User: The target is the putative glyoxalase superfamily protein PhnB from Actinomycetes: MRAGRGRGPGGKRGQDPRSPRAGAAVSVTAMDLTLHTSCLPHDDPRAAVAFYRDVLGFEVRGDVGHGRMRWVTVGPPGRPDTCLLLAPAAAGVGITEAERATVREMMAKGTYGWIGLATNDLDAVFGRLRAAGAEVVREPAAHACGGREGAVRDPAGNLVRIGEPGPHAGGQEGGHPCADPHCGRR

The starting design is a 68-residue minibinder: SQTDIFENVMWILQQWIKPEVEEQIRRVEEQGPSLANREEKAFLQGILDQLKREMRKLQEDLARLARQ

Co-folded model of the target and the binder:
């Protein structure tokens, strides 16, 4: 493919860690994989932006399209490597109208999309979520192994699970790591 | 960095979103020249034009950042 006649693709910069290929999903040359982008459907892009930007504090990194075909990329400040793509629901090539209707039904039931987030201050995050009127699916609750988790719905019905690591999450304390295979899976 | 963010967004637009919109246009064209299909194609073409404008802005921003 590199038929570009070897014209020295930017050879003078050598090892720029910000190279487009190193920061994107295109340039994985070793087993060093990262999670670049996760995707969630939306059915109301204004509501989606209000939730992720205004309530959760994510930054909007891209916003293209309009109407029912609008894509918004968001991500937490300070984490430029990771993006959440909010994409039009059921808009992919090859999706039939019946399949689109099914996806919309699952989204309305809250059985379609989900994401896991983490925070160091779960009570503050849930305070903002409650003040914004978000639907709480699970109140913040402690795990037997330490840490806490709660869950809400975003405006499209996606389940947003939000965890807070426990005091021994760094593994430095005499408390033992949870070896119970059932802990944390629920 | 801001450069990483702009590069990642450019990658998403160029590799995933633009090809999806282009394929949708192609499928509407294959369905023939009805009024509904012409309206849908015009809508999708407007989105593709916006995508291209946003990609040009990102390229300009990346060039500006490269000059420090």

Where does it sit?

Advisor: Its two helices cover target strands and neighboring loops. Helix 1 runs from target Pro80 and His36, past Leu85 and Trp71, to Val93, while helix 2 lies along target Val64 to Met69. These structures, and whether each replacement helps or hurts binding, are computed predictions that no measurement has confirmed.

User: What happens in a trial of binder Ile12 to Glu?

Advisor: The predicted effect is negative. Ile12, on helix 1, nestles against target His36, Thr73, Cys83 and Leu85, a largely nonpolar patch that probably accommodates a charge poorly. The variant cannot be placed reliably, and the start remains the incumbent, the best design so far.

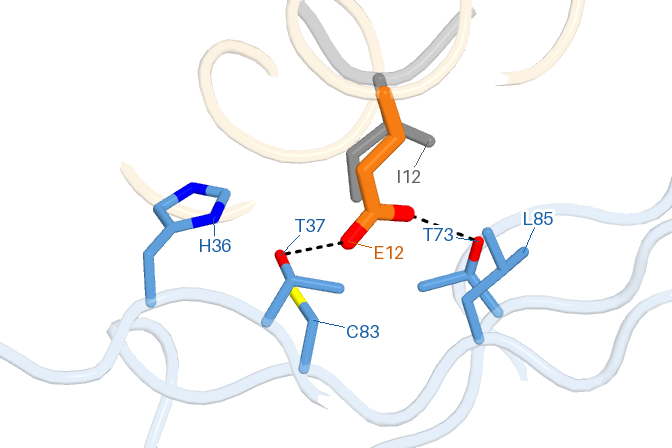
Binder Ile12 to Glu near target His36, Cys83 and Leu85, with the old side chain gray, the new one orange and target residues blue. Dashes in these pictures mark polar contacts in a single prediction; the discussion ignores those that don't recur across predictions.

User: And binder Glu7 to Lys with Ile47 to Thr?

Advisor: Together they have a negative predicted effect. Glu7 has no lasting contact, whereas Ile47 on helix 2 rests on target Gly65 and Met69. Smaller, polar threonine may cover that loop less well, but the pose is uncertain and either replacement could be responsible.

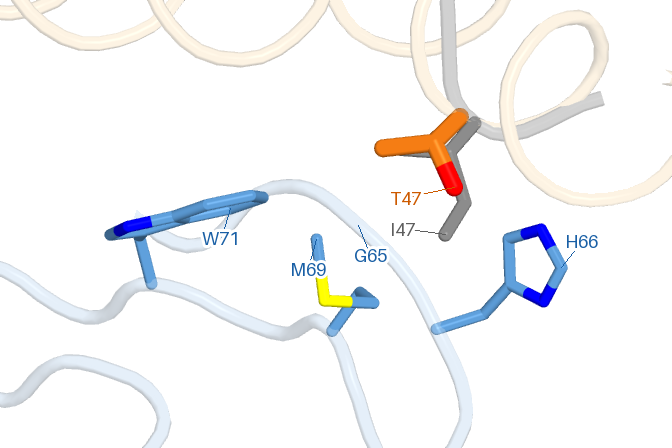
Binder Ile47 to Thr near target Gly65 and Met69.

User: What about binder Asp4 to Lys, Ile5 to Phe and Glu54 to Leu?

Advisor: The prediction is negative. In the incumbent, Asp4 grazes target Pro80, Ile5 meets target Arg61 and Pro80, and Glu54 lies against target Val64. No dependable pose emerges for the variant, so the cause stays open.

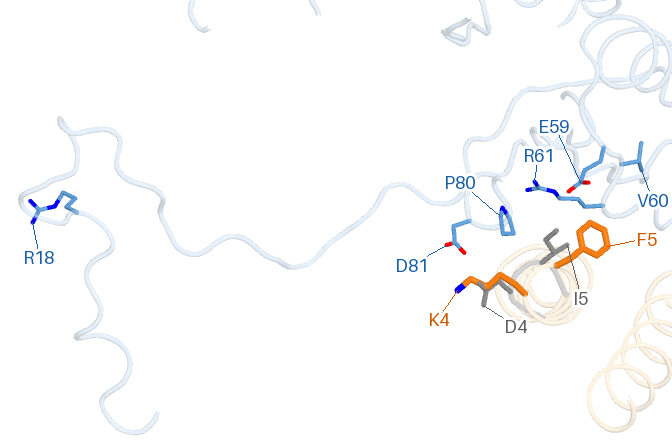
Binder Ile5 to Phe and Asp4 to Lys near target Arg61 and Pro80.

User: Binder Leu13 to Asp?

Advisor: Here the predicted effect is positive, making this the incumbent. Leucine leans on target Val64, which aspartate only brushes. The binder shifts: its Ile12 gains target Thr37, and its Trp16 trades Thr37 for target Cys39 and Leu85. Binder Arg27 leaves target Val93, and binder Glu40 loses its salt bridge to target Arg68. The benefit may come from this repositioning.

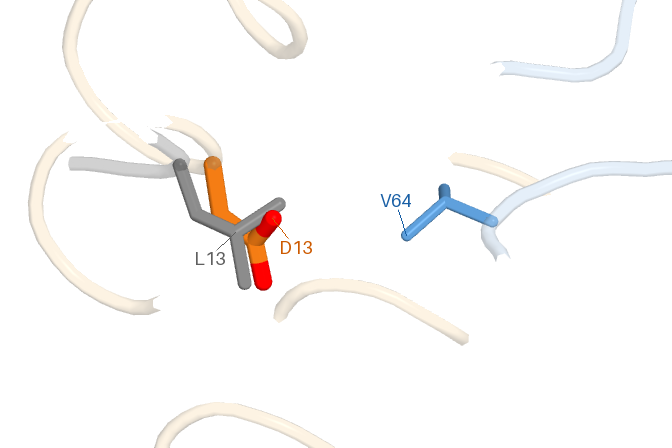
Binder Leu13 to Asp beside target Val64.

User: How about binder Asp4 to Thr with Arg27 to His?

Advisor: The pair's predicted effect is positive, and both carry forward. Thr4 keeps target Pro80 and adds Asp81. Arg27 hydrogen-bonds to the target backbone at Gly92 and Ile95 but lies near target Arg100; His27 instead rests on target Val93 in a shifted pose. Both replacements may ease repulsion between like charges.

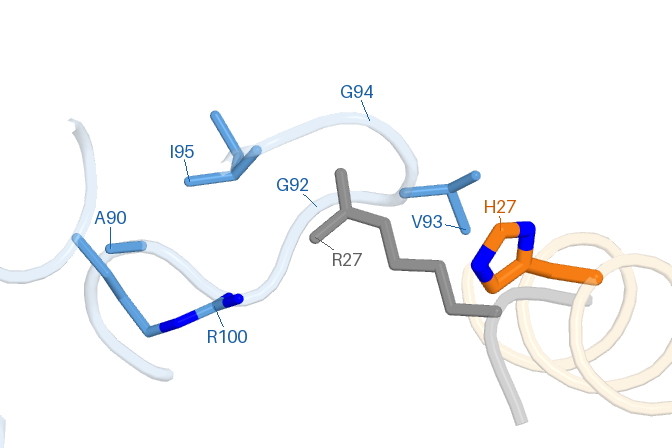
Binder Arg27 to His near target Val93 and Arg100.

User: Binder Ile5 to Asn with Gln50 to Ala?

Advisor: A strongly negative effect is predicted. Asn5 retains target Arg61 and Pro80 and adds a hydrogen bond to Glu59. Ala50, however, gives up glutamine's contact with target Val64 and its hydrogen bonds to the Asp63 and Gly65 backbone. That loss is a plausible cause, though it is not isolated.

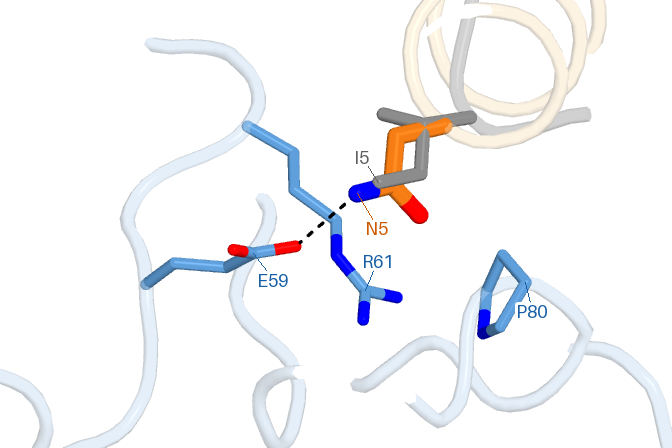
Binder Ile5 to Asn near target Glu59, Arg61 and Pro80.

User: What does binder Leu51 to Val do?

Advisor: Its predicted effect on this incumbent is strongly negative. Leu51 reaches from helix 2 to target Val64. Shorter valine may support that contact poorly here, although the variant's placement is too uncertain to tell.

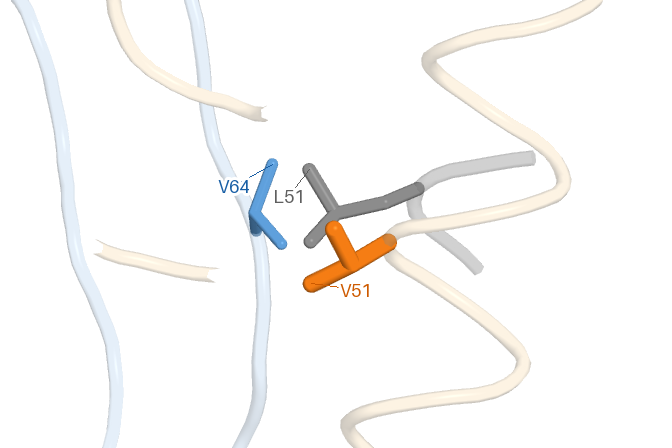
Binder Leu51 to Val beside target Val64.

User: And binder Ser1 to Leu with Asn8 to His?

Advisor: This trial is predicted to be negative. Leu1 settles on target Pro80, which serine only skims. His8 keeps the hydrogen bond to target His36 and touches Asp81, but lacks asparagine's bond to the Pro80 backbone. Binder Trp16 also loses target His36. Those losses may outweigh the added packing.

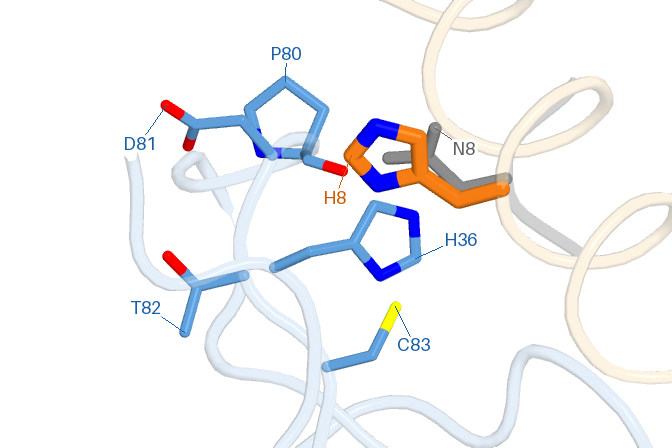
Binder Asn8 to His near target His36, Pro80 and Asp81.

User: Binder Ile5 to Ala with Ile17 to Ala?

Advisor: The predicted effect is large and negative. Ile5 covers target Arg61 and Pro80, and Ile17 covers target Val64 and Trp71. Trimming both to methyl groups probably strips helix 1 of nonpolar support, and no trustworthy pose results.

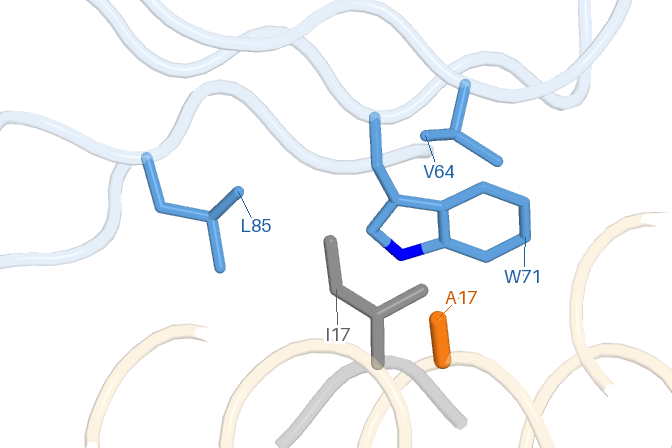
Binder Ile17 to Ala near target Val64 and Trp71.

User: What about binder Trp16 to Ile, Glu23 to Ala and Glu40 to Arg?

Advisor: The prediction is positive, so all three enter the incumbent. Position 16 moves from target His36 and Thr37 to Leu85, while binder Trp11 picks up His36. Ala23 nearly lets go of target Val93, and Arg40 forfeits the salt bridge to target Arg68. Pairing isoleucine with leucine may help, but the credit belongs to the set.

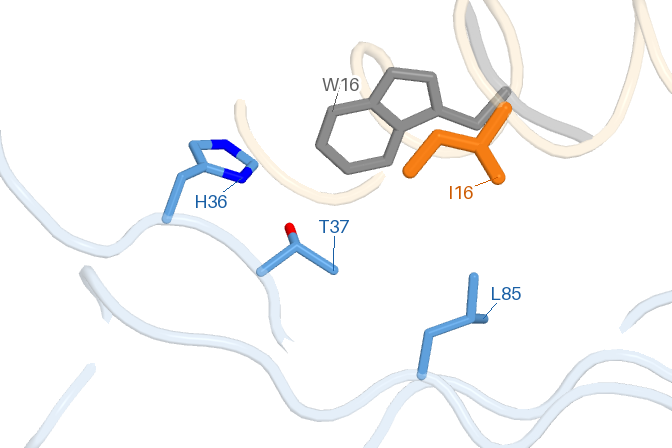
Binder Trp16 to Ile near target His36, Thr37 and Leu85.

User: Binder Asn8 to His, Val21 to Met and Gln50 to Phe?

Advisor: Their predicted effect is strongly negative. The pose shifts, with Met21 still on target Trp71. His8 loses the hydrogen bond to the backbone of target Pro80, Phe50 loses that to target Gly65, and binder Gln24 leaves target Met69. The amides may supply backbone bonds that these rings cannot reproduce.

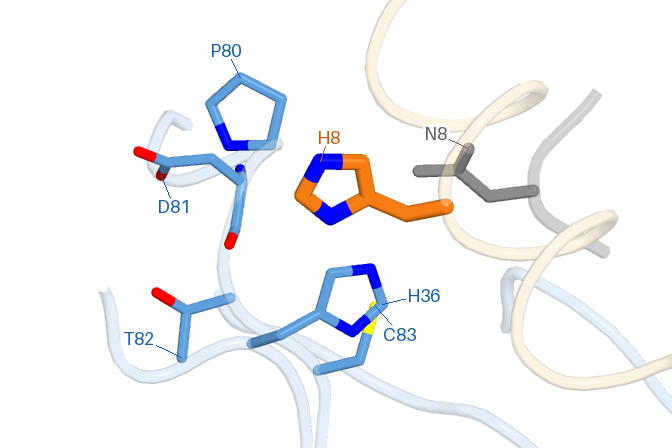
Binder Asn8 to His beside target His36 and Pro80.

User: And binder Ile17 to Thr with Leu51 to Asp?

Advisor: Strongly negative, according to the prediction. Thr17 keeps target Trp71 and adds Val64, and Asp51 still meets Val64, but the binder moves and its Gln24 loses target Met69. Polar groups probably pay a price for shedding water against these nonpolar side chains.

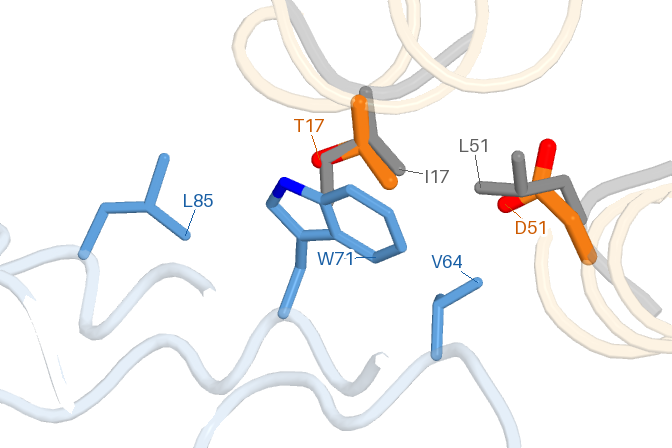
Binder Ile17 to Thr and Leu51 to Asp near target Val64 and Trp71.

User: Binder Ile47 to Leu?

Advisor: The replacement has a negative predicted effect. Both isomers lie against target Gly65, so the contacts do not explain the difference.

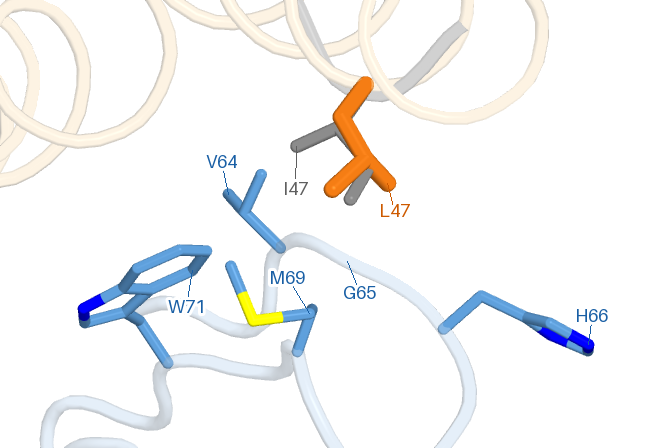
Binder Ile47 to Leu near target Gly65 and Met69.

User: How does binder Asp13 to Leu with Leu51 to Val fare?

Advisor: The predicted effect is positive, and this becomes the incumbent. Leu13 regains full contact with target Val64, Val51 keeps it, and binder Ile17 and Glu54 join them, while binder Glu20 leaves target Trp71. Taken singly in earlier designs, Leu13 and Val51 each rank below the alternative. They may fit around Val64 best together, though the intervening replacements could also matter.

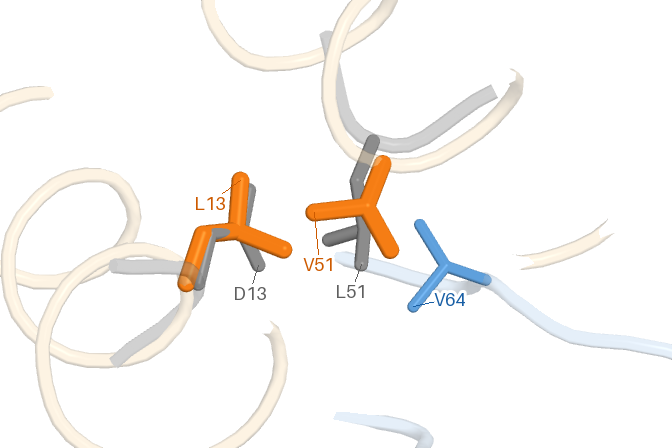
Binder Leu51 to Val and Asp13 to Leu around target Val64.

User: Binder Ser1 to Val with Gln50 to Leu?

Advisor: A negative effect is predicted. Val1 rests on target Pro80, and Leu50 touches target Gly65 without glutamine's hydrogen bond or its Val64 contact. Binder Ile47 gains target His66 and Met69, but binder Thr4, Phe43 and Glu54 lose contacts. The missing bond may again contribute.

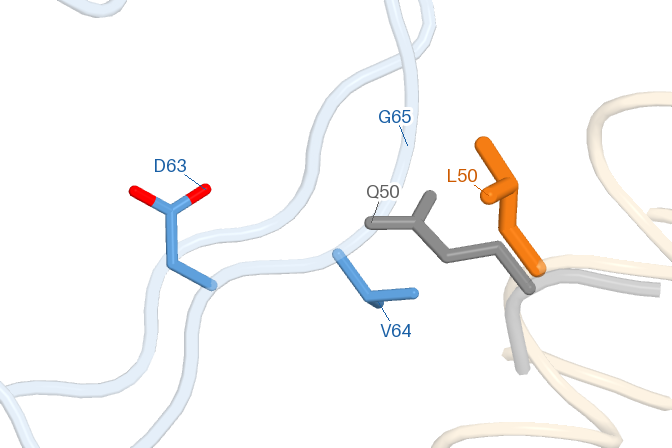
Binder Gln50 to Leu near target Val64 and Gly65.

User: What about binder Ile12 to Leu, Leu13 to Gly and Val21 to Tyr?

Advisor: The prediction is strongly negative. Leu12 trades target Leu85 for Thr73, and Gly13 abandons target Val64, although Tyr21 adds hydrogen bonds to target Trp71 and the Met69 backbone. Lost packing and glycine's tendency to loosen helices may outweigh those bonds.

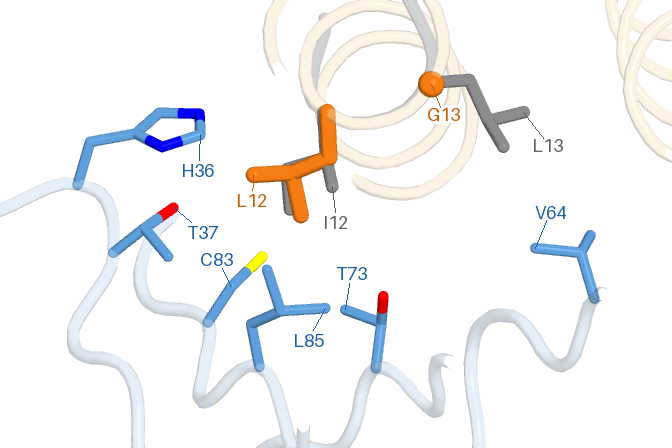
Binder Ile12 to Leu and Leu13 to Gly near target Val64, Thr73 and Leu85.

User: And binder Met10 to Leu, His27 to Tyr and Met55 to Ile?

Advisor: The predicted effect is roughly neutral, so the incumbent stays. Positions 10 and 55 have no persistent target contact either way. Tyr27 keeps target Val93 and adds Gly94 without evident benefit.

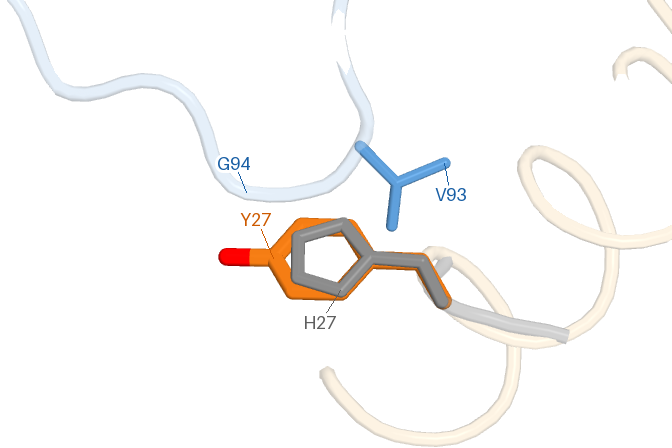
Binder His27 to Tyr near target Val93 and Gly94.

User: Which design ranks highest overall?

Advisor: The incumbent, whose predicted binding is far better than the start's. It carries Asp4 to Thr, Trp16 to Ile, Glu23 to Ala, Arg27 to His, Glu40 to Arg and Leu51 to Val, and its interface is modelled with confidence.

Its sequence is: SQTTIFENVMWILQQIIKPEVEAQIRHVEEQGPSLANRERKAFLQGILDQVKREMRKLQEDLARLARQ

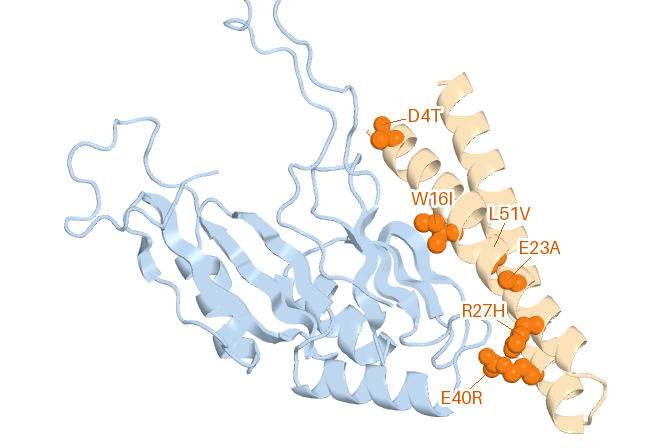
The whole final complex, with the target pale blue, the binder pale orange and side chains that differ from the start as orange spheres.

User: What does this target want from a binder?

Advisor: The predictions favor an aliphatic core: binder Ile12 and Ile16 around target Leu85, Ile17 and Val21 on target Trp71, Ile47 on target Gly65, and Leu13 paired with Val51 on target Val64. They also favor amides that reach the target backbone, with binder Asn8 bonding to Pro80 and binder Gln50 to Gly65. At the edges, the preferred design sets Thr4 and Ile5 by target Pro80 and His27 on target Val93. Many of these preferences rest on grouped replacements.

The predictions disfavor glutamate at binder position 12, leucine at 47, and combinations that remove those amides or make position 17 small or polar. Positions 13 and 51 are best judged together, since the favored side chain at each changes with the surrounding design.